The target is a YciI family protein from Stutzerimonas urumqiensis.

Target sequence: MNYLCLIYLAREAFDHPVVAEALDEQTDACLDTWRQRAVLLAGGPLQPSETATTLRLRHGQLLLDDDPVAPADELVRFCLIEARDLNDAIRLAASLPCGRLGGIRIHPVAPSRTRDTLTTHPANPNERFTS

Starting minibinder sequence: SREARVRYLENVLDELQEFLEEIEEEIEELKREGEGSKERLEEDEEARKQLIKFMAKIEKALEEERRKLEEERRQQ

Folding the sequences together gives this model.
Amino acid sequence: MNYLCLIYLAREAFDHPVVAEALDEQTDACLDTWRQRAVLLAGGPLQPSETATTLRLRHGQLLLDDDPVAPADELVRFCLIEARDLNDAIRLAASLPCGRLGGIRIHPVAPSRTRDTLTTHPANPNERFTS
Amino acid sequence: SREARVRYLENVLDELQEFLEEIEEEIEELKREGEGSKERLEEDEEARKQLIKFMAKIEKALEEERRKLEEERRQQ
């Protein structure tokens, strides 16, 4: 099953360059081993939250929020992982030090129930309906 | 302040030391199981290895900050 992990860093750690850089390096090293073992399907660091944009469409109007207030914890990375179950996903995420210096939010990814062309394998004709 | 940076780095190392102890306890539990836990054990050993490297970087940074703090105090 697939799990989306959102990795947050506490404001104090994010604003401390030595800690943030060392943590980023060690997280990359861990994720490289997950990638080699096909546990990591996708992932990467995110630019600061100040660069984020929220799009809303209301009554045919485009609404953009281009100056959000930064939260106490900073979302710094995402990763999509393959794990046997939620307990396995938690174990993998808990091996990263960022859980101690922030937090990791784990979302089980819902299986596709329709013909969904947004899969990671667009050349696969056996979409969710046939498997 | 440098004193605050030193205290923060000390707190980070305390957190990482507790984390290391938890990983090491889990590794010992997996070794006692001895059956189909071999893959999980290898993952935890790698996580331990990466944590030790991270702690070493923070320890080096802390040593540098303490040295600079001592130097600043002698100039006052």

All structures and outcomes here are computed predictions, not laboratory measurements.

## Mutant 1: E22I/F54N

Binder Glu22 (helix 1) forms a salt bridge with target Arg100, while Phe54 (helix 2) nestles among target Ala22, Leu23, Gln26, Pro97 and Leu101. For E22I/F54N, binding is expected to fall below that of the starting design. The binder shifts, Ile22 only grazes Arg100, and Asn54 hydrogen-bonds to Gln26 and the Ala22 backbone. These bonds probably cannot replace the lost ring packing and charge pair.

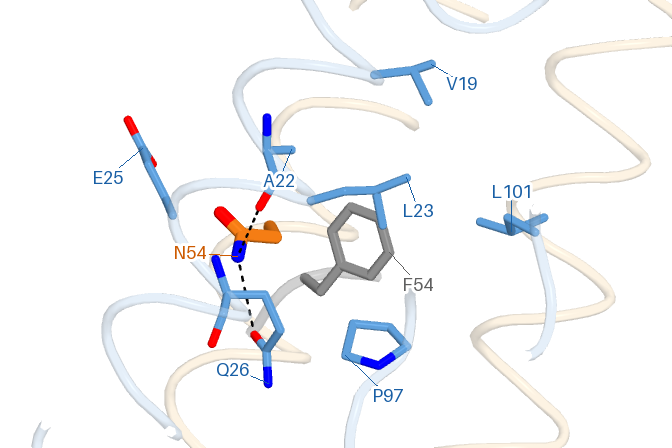
F54N, with the old side chain in gray, the new in orange, and target residues including Ala22, Gln26 and Pro97 in blue. Only one of the repeated predictions is pictured each time, with dashes for its possible hydrogen bonds; only those that persist from model to model count as bonds in the text.

## Mutant 2: K53S/F54R

Binder Lys53 brushes target Gln26, and neighboring Phe54 occupies the Leu23/Pro97/Leu101 patch. K53S/F54R is predicted to bind far worse than the current lead. No reliable pose emerges, so new contacts are unknown, though placing a charge in this nonpolar patch is plausibly costly.

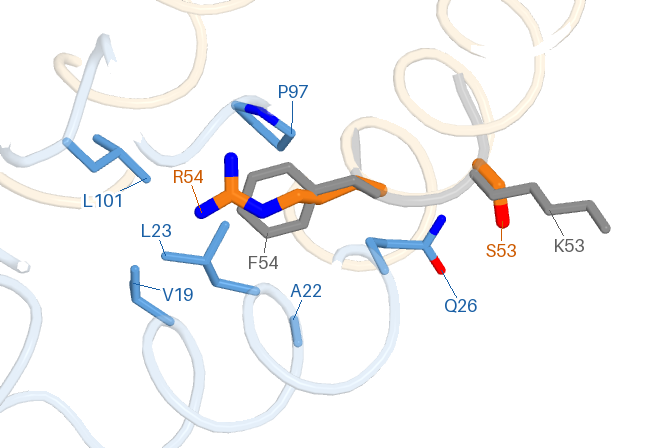
K53S/F54R overlaid on the earlier pose, near target Leu23, Gln26 and Leu101.

## Mutant 3: E15Q/E18S

On binder helix 1, Glu15 and Glu18 both pair with target Arg100. The modelled affinity of E15Q/E18S stays about level, and the substitutions are not kept. Both salt bridges disappear, suggesting that they are dispensable while binder Glu22 remains to pair with Arg100.

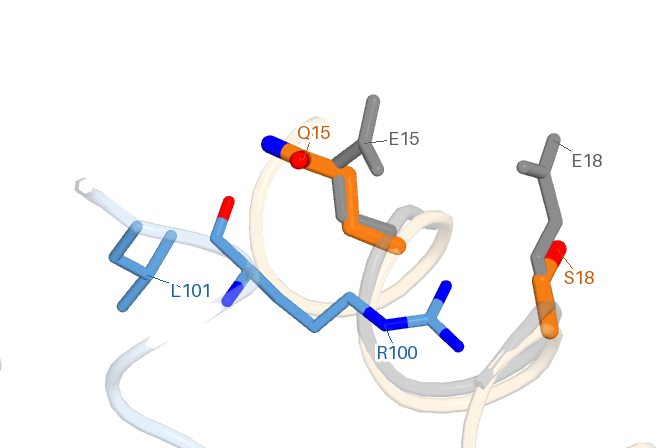
E15Q/E18S beside target Arg100 and Leu101.

## Mutant 4: Q50L/I58S

On binder helix 2, Gln50 rests against target Ala29 and Cys30, and Ile58 against target Val19. With Q50L/I58S, computed binding goes down sharply. The binder cannot be placed with confidence. Losing nonpolar cover over Val19 may matter, but neither substitution is tested alone.

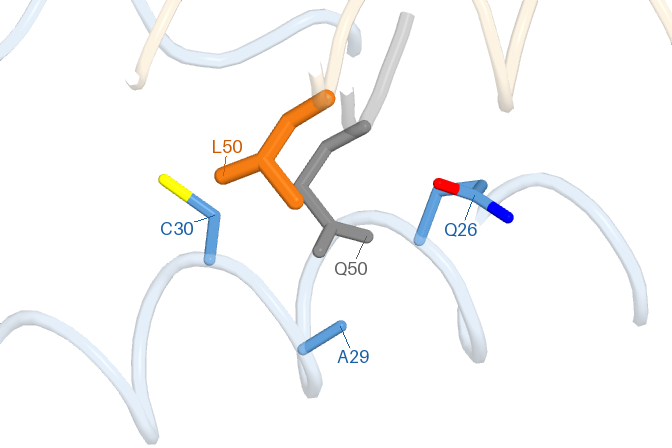
Q50L with target Gln26, Ala29 and Cys30.

## Mutant 5: I23F/D44A

Binder Ile23 (helix 1) has no stable target contact, and Asp44 (helix 2) just reaches target Arg91. I23F/D44A seems to help predicted binding greatly and becomes the current lead. Phe23 lies against target Ser95, while Ala44 makes no lasting contact. Binder Glu26 and Glu33 replace Glu43 as partners of Arg91, and binder Arg40 pairs with target Asp88. Added packing and better charge matching may both contribute, although the two substitutions cannot be credited separately.

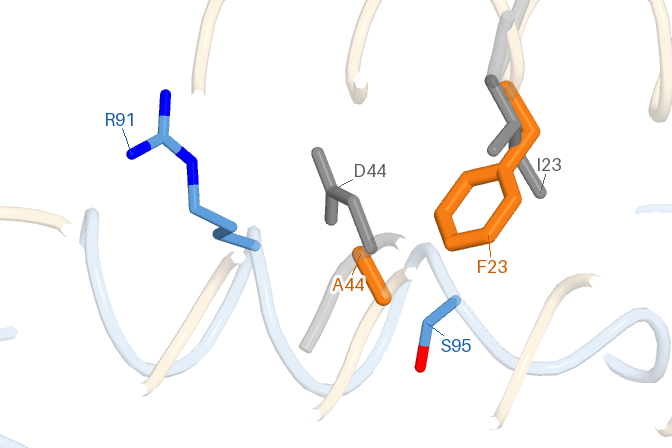
I23F/D44A with target Arg91 and Ser95.

## Mutant 6: E15D/F19M

Binder Glu15 pairs with target Arg100, and Phe19, a turn along helix 1, covers target Ala94 through Pro97 and Arg100. For E15D/F19M, binding is expected to fall steeply. Asp15 trades the salt bridge for packing and a backbone hydrogen bond, and Met19 loses Ala94. Binder Glu33 also releases target Arg91. These modest changes do not readily explain so large a drop.

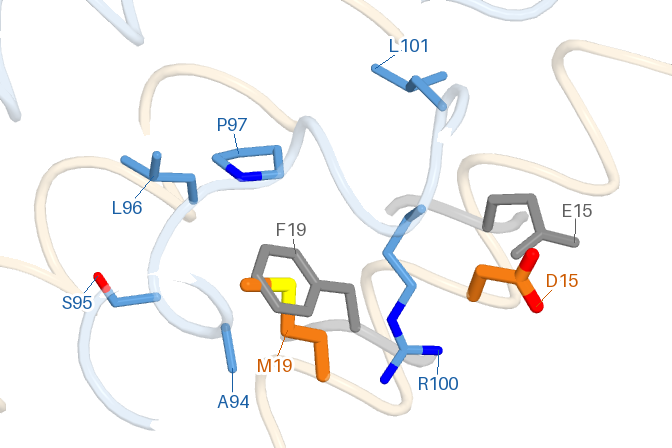
E15D/F19M with target Ala94, Pro97 and Arg100.

## Mutant 7: F19L/R40S

Binder Phe19 spans the target's Ala94–Pro97 stretch, while Arg40 (helix 2) pairs with target Asp88 and touches Leu92, close to the like-charged Arg84. According to the prediction, F19L/R40S binds worse than the current lead. Leu19 reaches only target Pro97 and Arg100, and Ser40 disengages. Reduced coverage at either site could account for this.

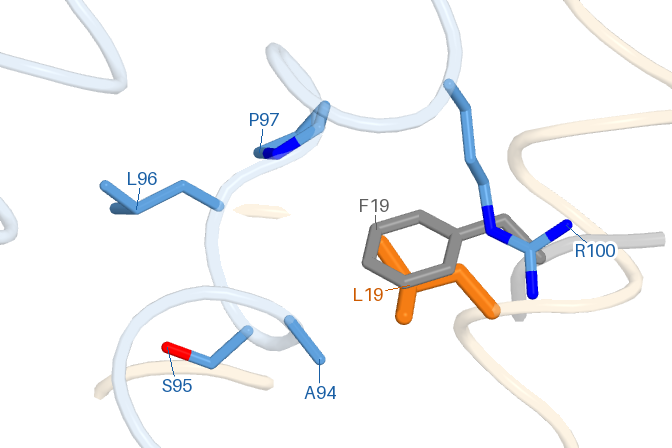
F19L with target Ala94 through Pro97 and Arg100.

## Mutant 8: F19M/E25R

On binder helix 1, Phe19 covers target Ala94–Pro97 and Arg100, whereas Glu25 has no regular partner. The predicted affinity of F19M/E25R stays roughly level, and the current lead is retained. Met19 keeps all those contacts but Ala94, and Arg25 stays free. Flexible, nonpolar methionine thus appears tolerable, which points to E15D, or its combination with Met19, as the problem in mutant 6.

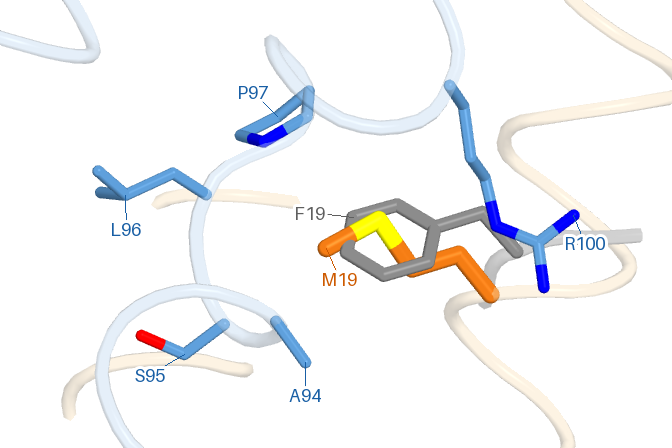
F19M with target Ser95, Leu96, Pro97 and Arg100.

## Mutant 9: E39D/E43V

On binder helix 2, Glu39 grazes target Arg37 and Glu43 leans against it. With E39D/E43V, computed binding goes up, and this mutant becomes the current lead. Asp39 still grazes Arg37, while Val43 lightly meets target Thr33, Trp34, Arg37 and Leu92. Valine may suit this partly nonpolar surface, but such faint contacts leave the cause uncertain.

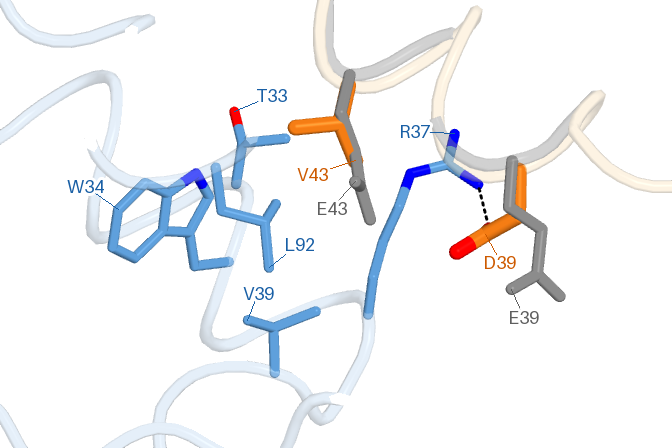
E39D/E43V with target Thr33, Trp34, Arg37 and Leu92.

## Mutant 10: R40E/F54N

Binder Arg40 pairs with target Asp88, and Phe54 sits in the target's Leu23/Pro97/Leu101 patch. R40E/F54N seems to hurt predicted binding. Glu40 pairs with target Arg37, and Asn54 again hydrogen-bonds to target Ala22 and Gln26. The binder moves, separating its Phe23 from target Ser95. As in mutant 1, new polar bonds apparently fail to offset the lost contacts.

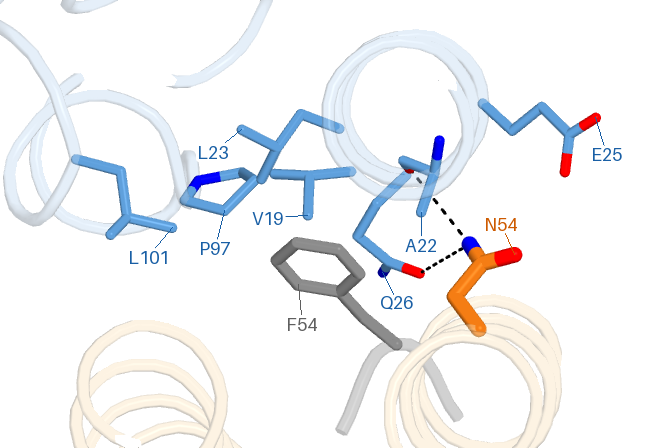
F54N with target Ala22, Leu23, Gln26 and Leu101.

## Mutant 11: F19I/F54S

Binder Phe19 and Phe54 cover adjoining patches that meet at target Pro97. For F19I/F54S, binding is expected to fall. Ile19 retains only target Pro97 and Arg100, and Ser54 only hydrogen-bonds to the backbone of target Ala22. The smaller side chains probably bury less nonpolar surface.

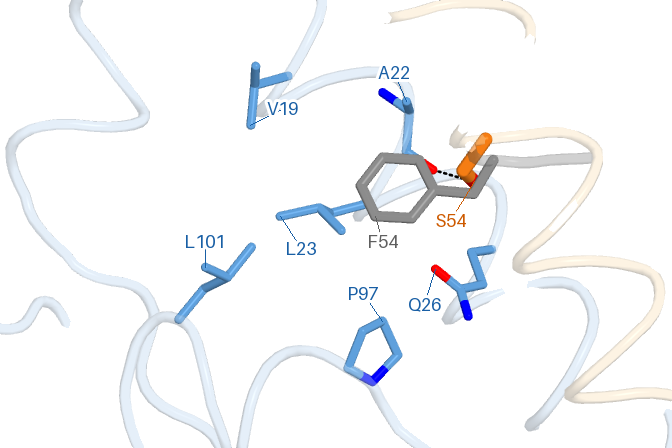
F54S with target Ala22, Leu23, Pro97 and Leu101.

## Mutant 12: Y8D/E22K

On binder helix 1, Tyr8 lies across target Glu12, Ala13, His16 and Val19, and Glu22 pairs with target Arg100. Y8D/E22K is predicted to bind worse than the current lead. Asp8 keeps only His16, with a hydrogen bond, and Lys22 brings positive charge near Arg100. Lost packing and repulsion are both plausible causes.

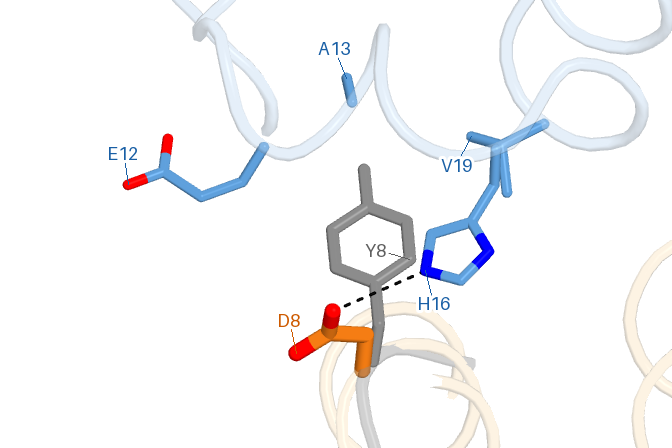
Y8D with target Glu12, Ala13, His16 and Val19.

## Mutant 13: L16V/K57E

Binder Leu16 (helix 1) skims target Pro97 and Leu101, while Lys57 (helix 2) touches target Ala22 and pairs with target Glu25. The modelled affinity of L16V/K57E sinks below that of the current lead. Val16 loses contact, and binder Phe54 leaves Pro97. Glu57 still touches Ala22 but likely repels Glu25.

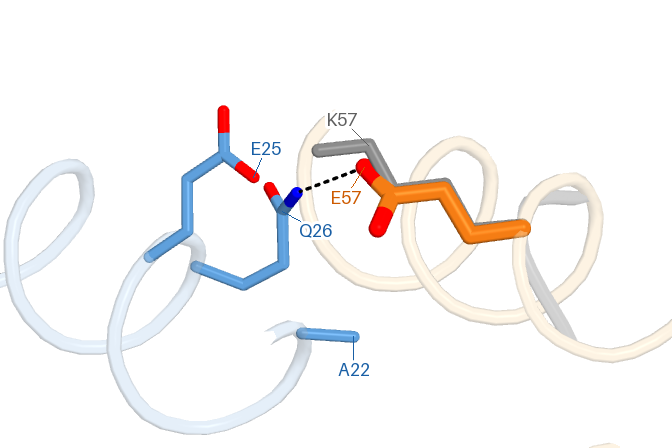
K57E with target Ala22, Glu25 and Gln26.

## Mutant 14: R40Y/E42D

On binder helix 2, Arg40 and Glu42 form salt bridges with target Asp88 and Arg37, respectively. With R40Y/E42D, computed binding goes down. Asp42 preserves its bridge, while Tyr40 rests on target Arg91 and Leu92 and hydrogen-bonds to the Arg91 backbone. The decline may reflect two lost charge pairs, the one to Asp88 and another between binder Glu33 and Arg91.

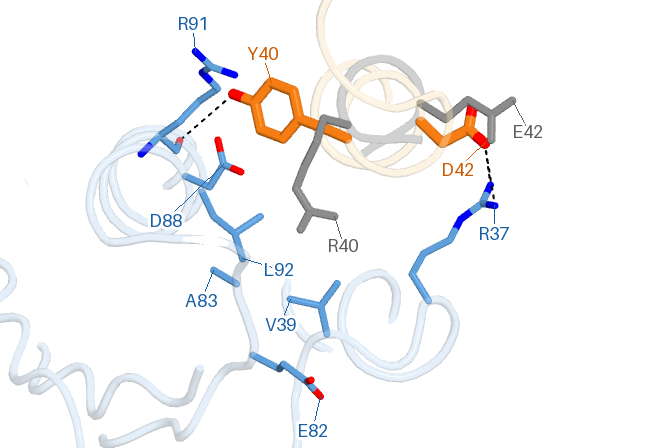
R40Y/E42D with target Arg37, Asp88, Arg91 and Leu92.

## Mutant 15: Y8M/E26N

On binder helix 1, Tyr8 covers target Glu12, Ala13, His16 and Val19, and Glu26 pairs with target Arg91. Y8M/E26N appears to weaken predicted binding. Met8 holds only His16 and Val19, and Asn26 has no stable partner. Narrower packing, the missing salt bridge or both may be responsible.

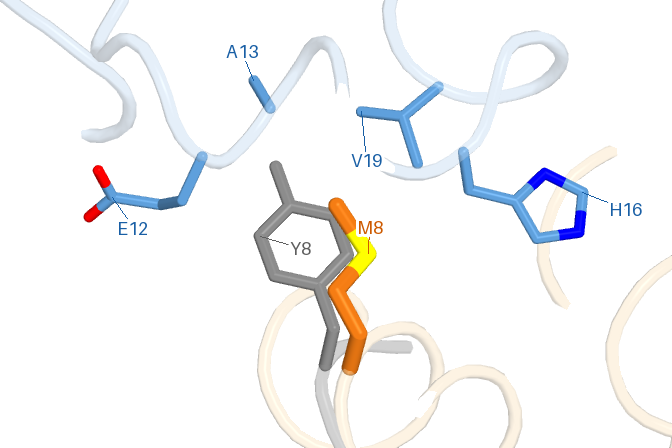
Y8M with target Glu12, Ala13, His16 and Val19.

## Mutant 16: F19H/R40E

Binder Phe19 covers target Ala94–Pro97, and Arg40 pairs with target Asp88. For F19H/R40E, binding is expected to fall sharply. His19 hydrogen-bonds to the Ala94 backbone and touches target Arg100 but gives up Ser95 through Pro97. Glu40 pairs with target Arg84 yet sits near the like-charged Asp88. Repulsion may compound the loss of packing.

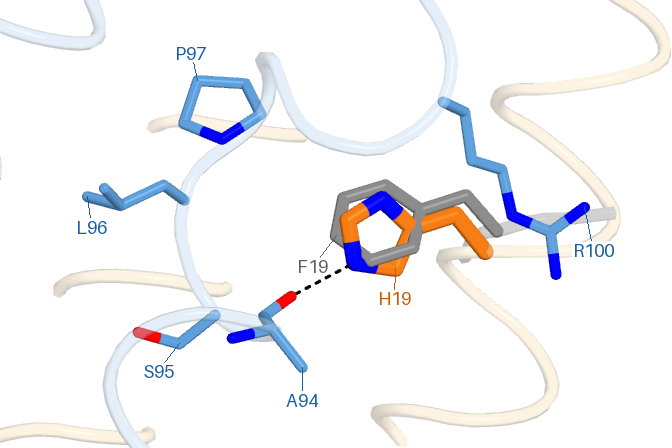
F19H with target Ala94 through Pro97 and Arg100.

## Mutant 17: Y8F/E22L

Binder Tyr8 contacts target Glu12, Ala13, His16 and Val19, and Glu22 pairs with target Arg100. According to the prediction, Y8F/E22L binds far worse than the current lead. Phe8 loses only Val19, and Leu22 scarcely reaches Arg100. The broken salt bridge may contribute, but the contacts do not explain why the drop exceeds that of Y8D/E22K.

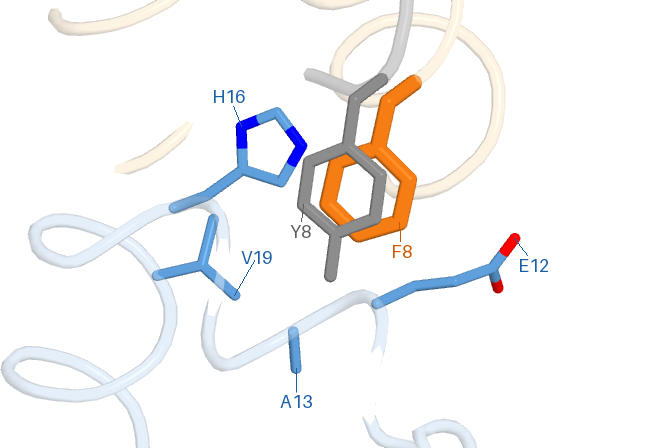
Y8F with target Glu12, Ala13, His16 and Val19.

## Final design and target preferences

The best design is mutant 9, which carries I23F/E39D/E43V/D44A. It has a confidently modelled interface and is predicted to bind far better than the start.

Final sequence: SREARVRYLENVLDELQEFLEEFEEEIEELKREGEGSKDRLEVAEEARKQLIKFMAKIEKALEEERRKLEEERRQQ

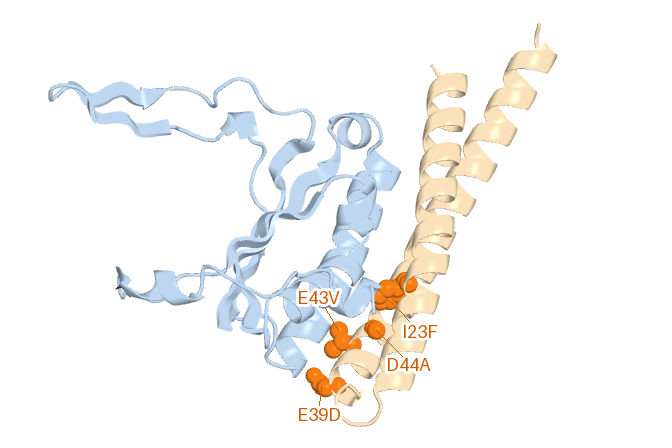
The final complex, with the target pale blue, the binder pale orange and the substituted side chains as orange spheres.

The predictions favor broad packing by binder Tyr8 near target His16, Phe19 over target Ala94–Pro97, and Phe54 in the target's Leu23/Pro97/Leu101 patch, with methionine apparently tolerated at position 19. Around these they favor complementary charges: binder Glu22 for target Arg100, Glu26 and Glu33 for target Arg91, Arg40 for target Asp88, and Lys57 for target Glu25. Not every bridge seems essential, as mutants 3 and 8 shed some without a clear cost. The predicted gains come from two pairs, Phe23 with Ala44 and Asp39 with Val43.

The predictions disfavor small or polar replacements for the aromatic residues, charge reversals at binder positions 22, 40 and 57, and the Q50L/I58S pair. Even conservative substitutions such as E15D and Y8F accompany large predicted losses. Because every mutant carries two substitutions, these single-position preferences remain inferences.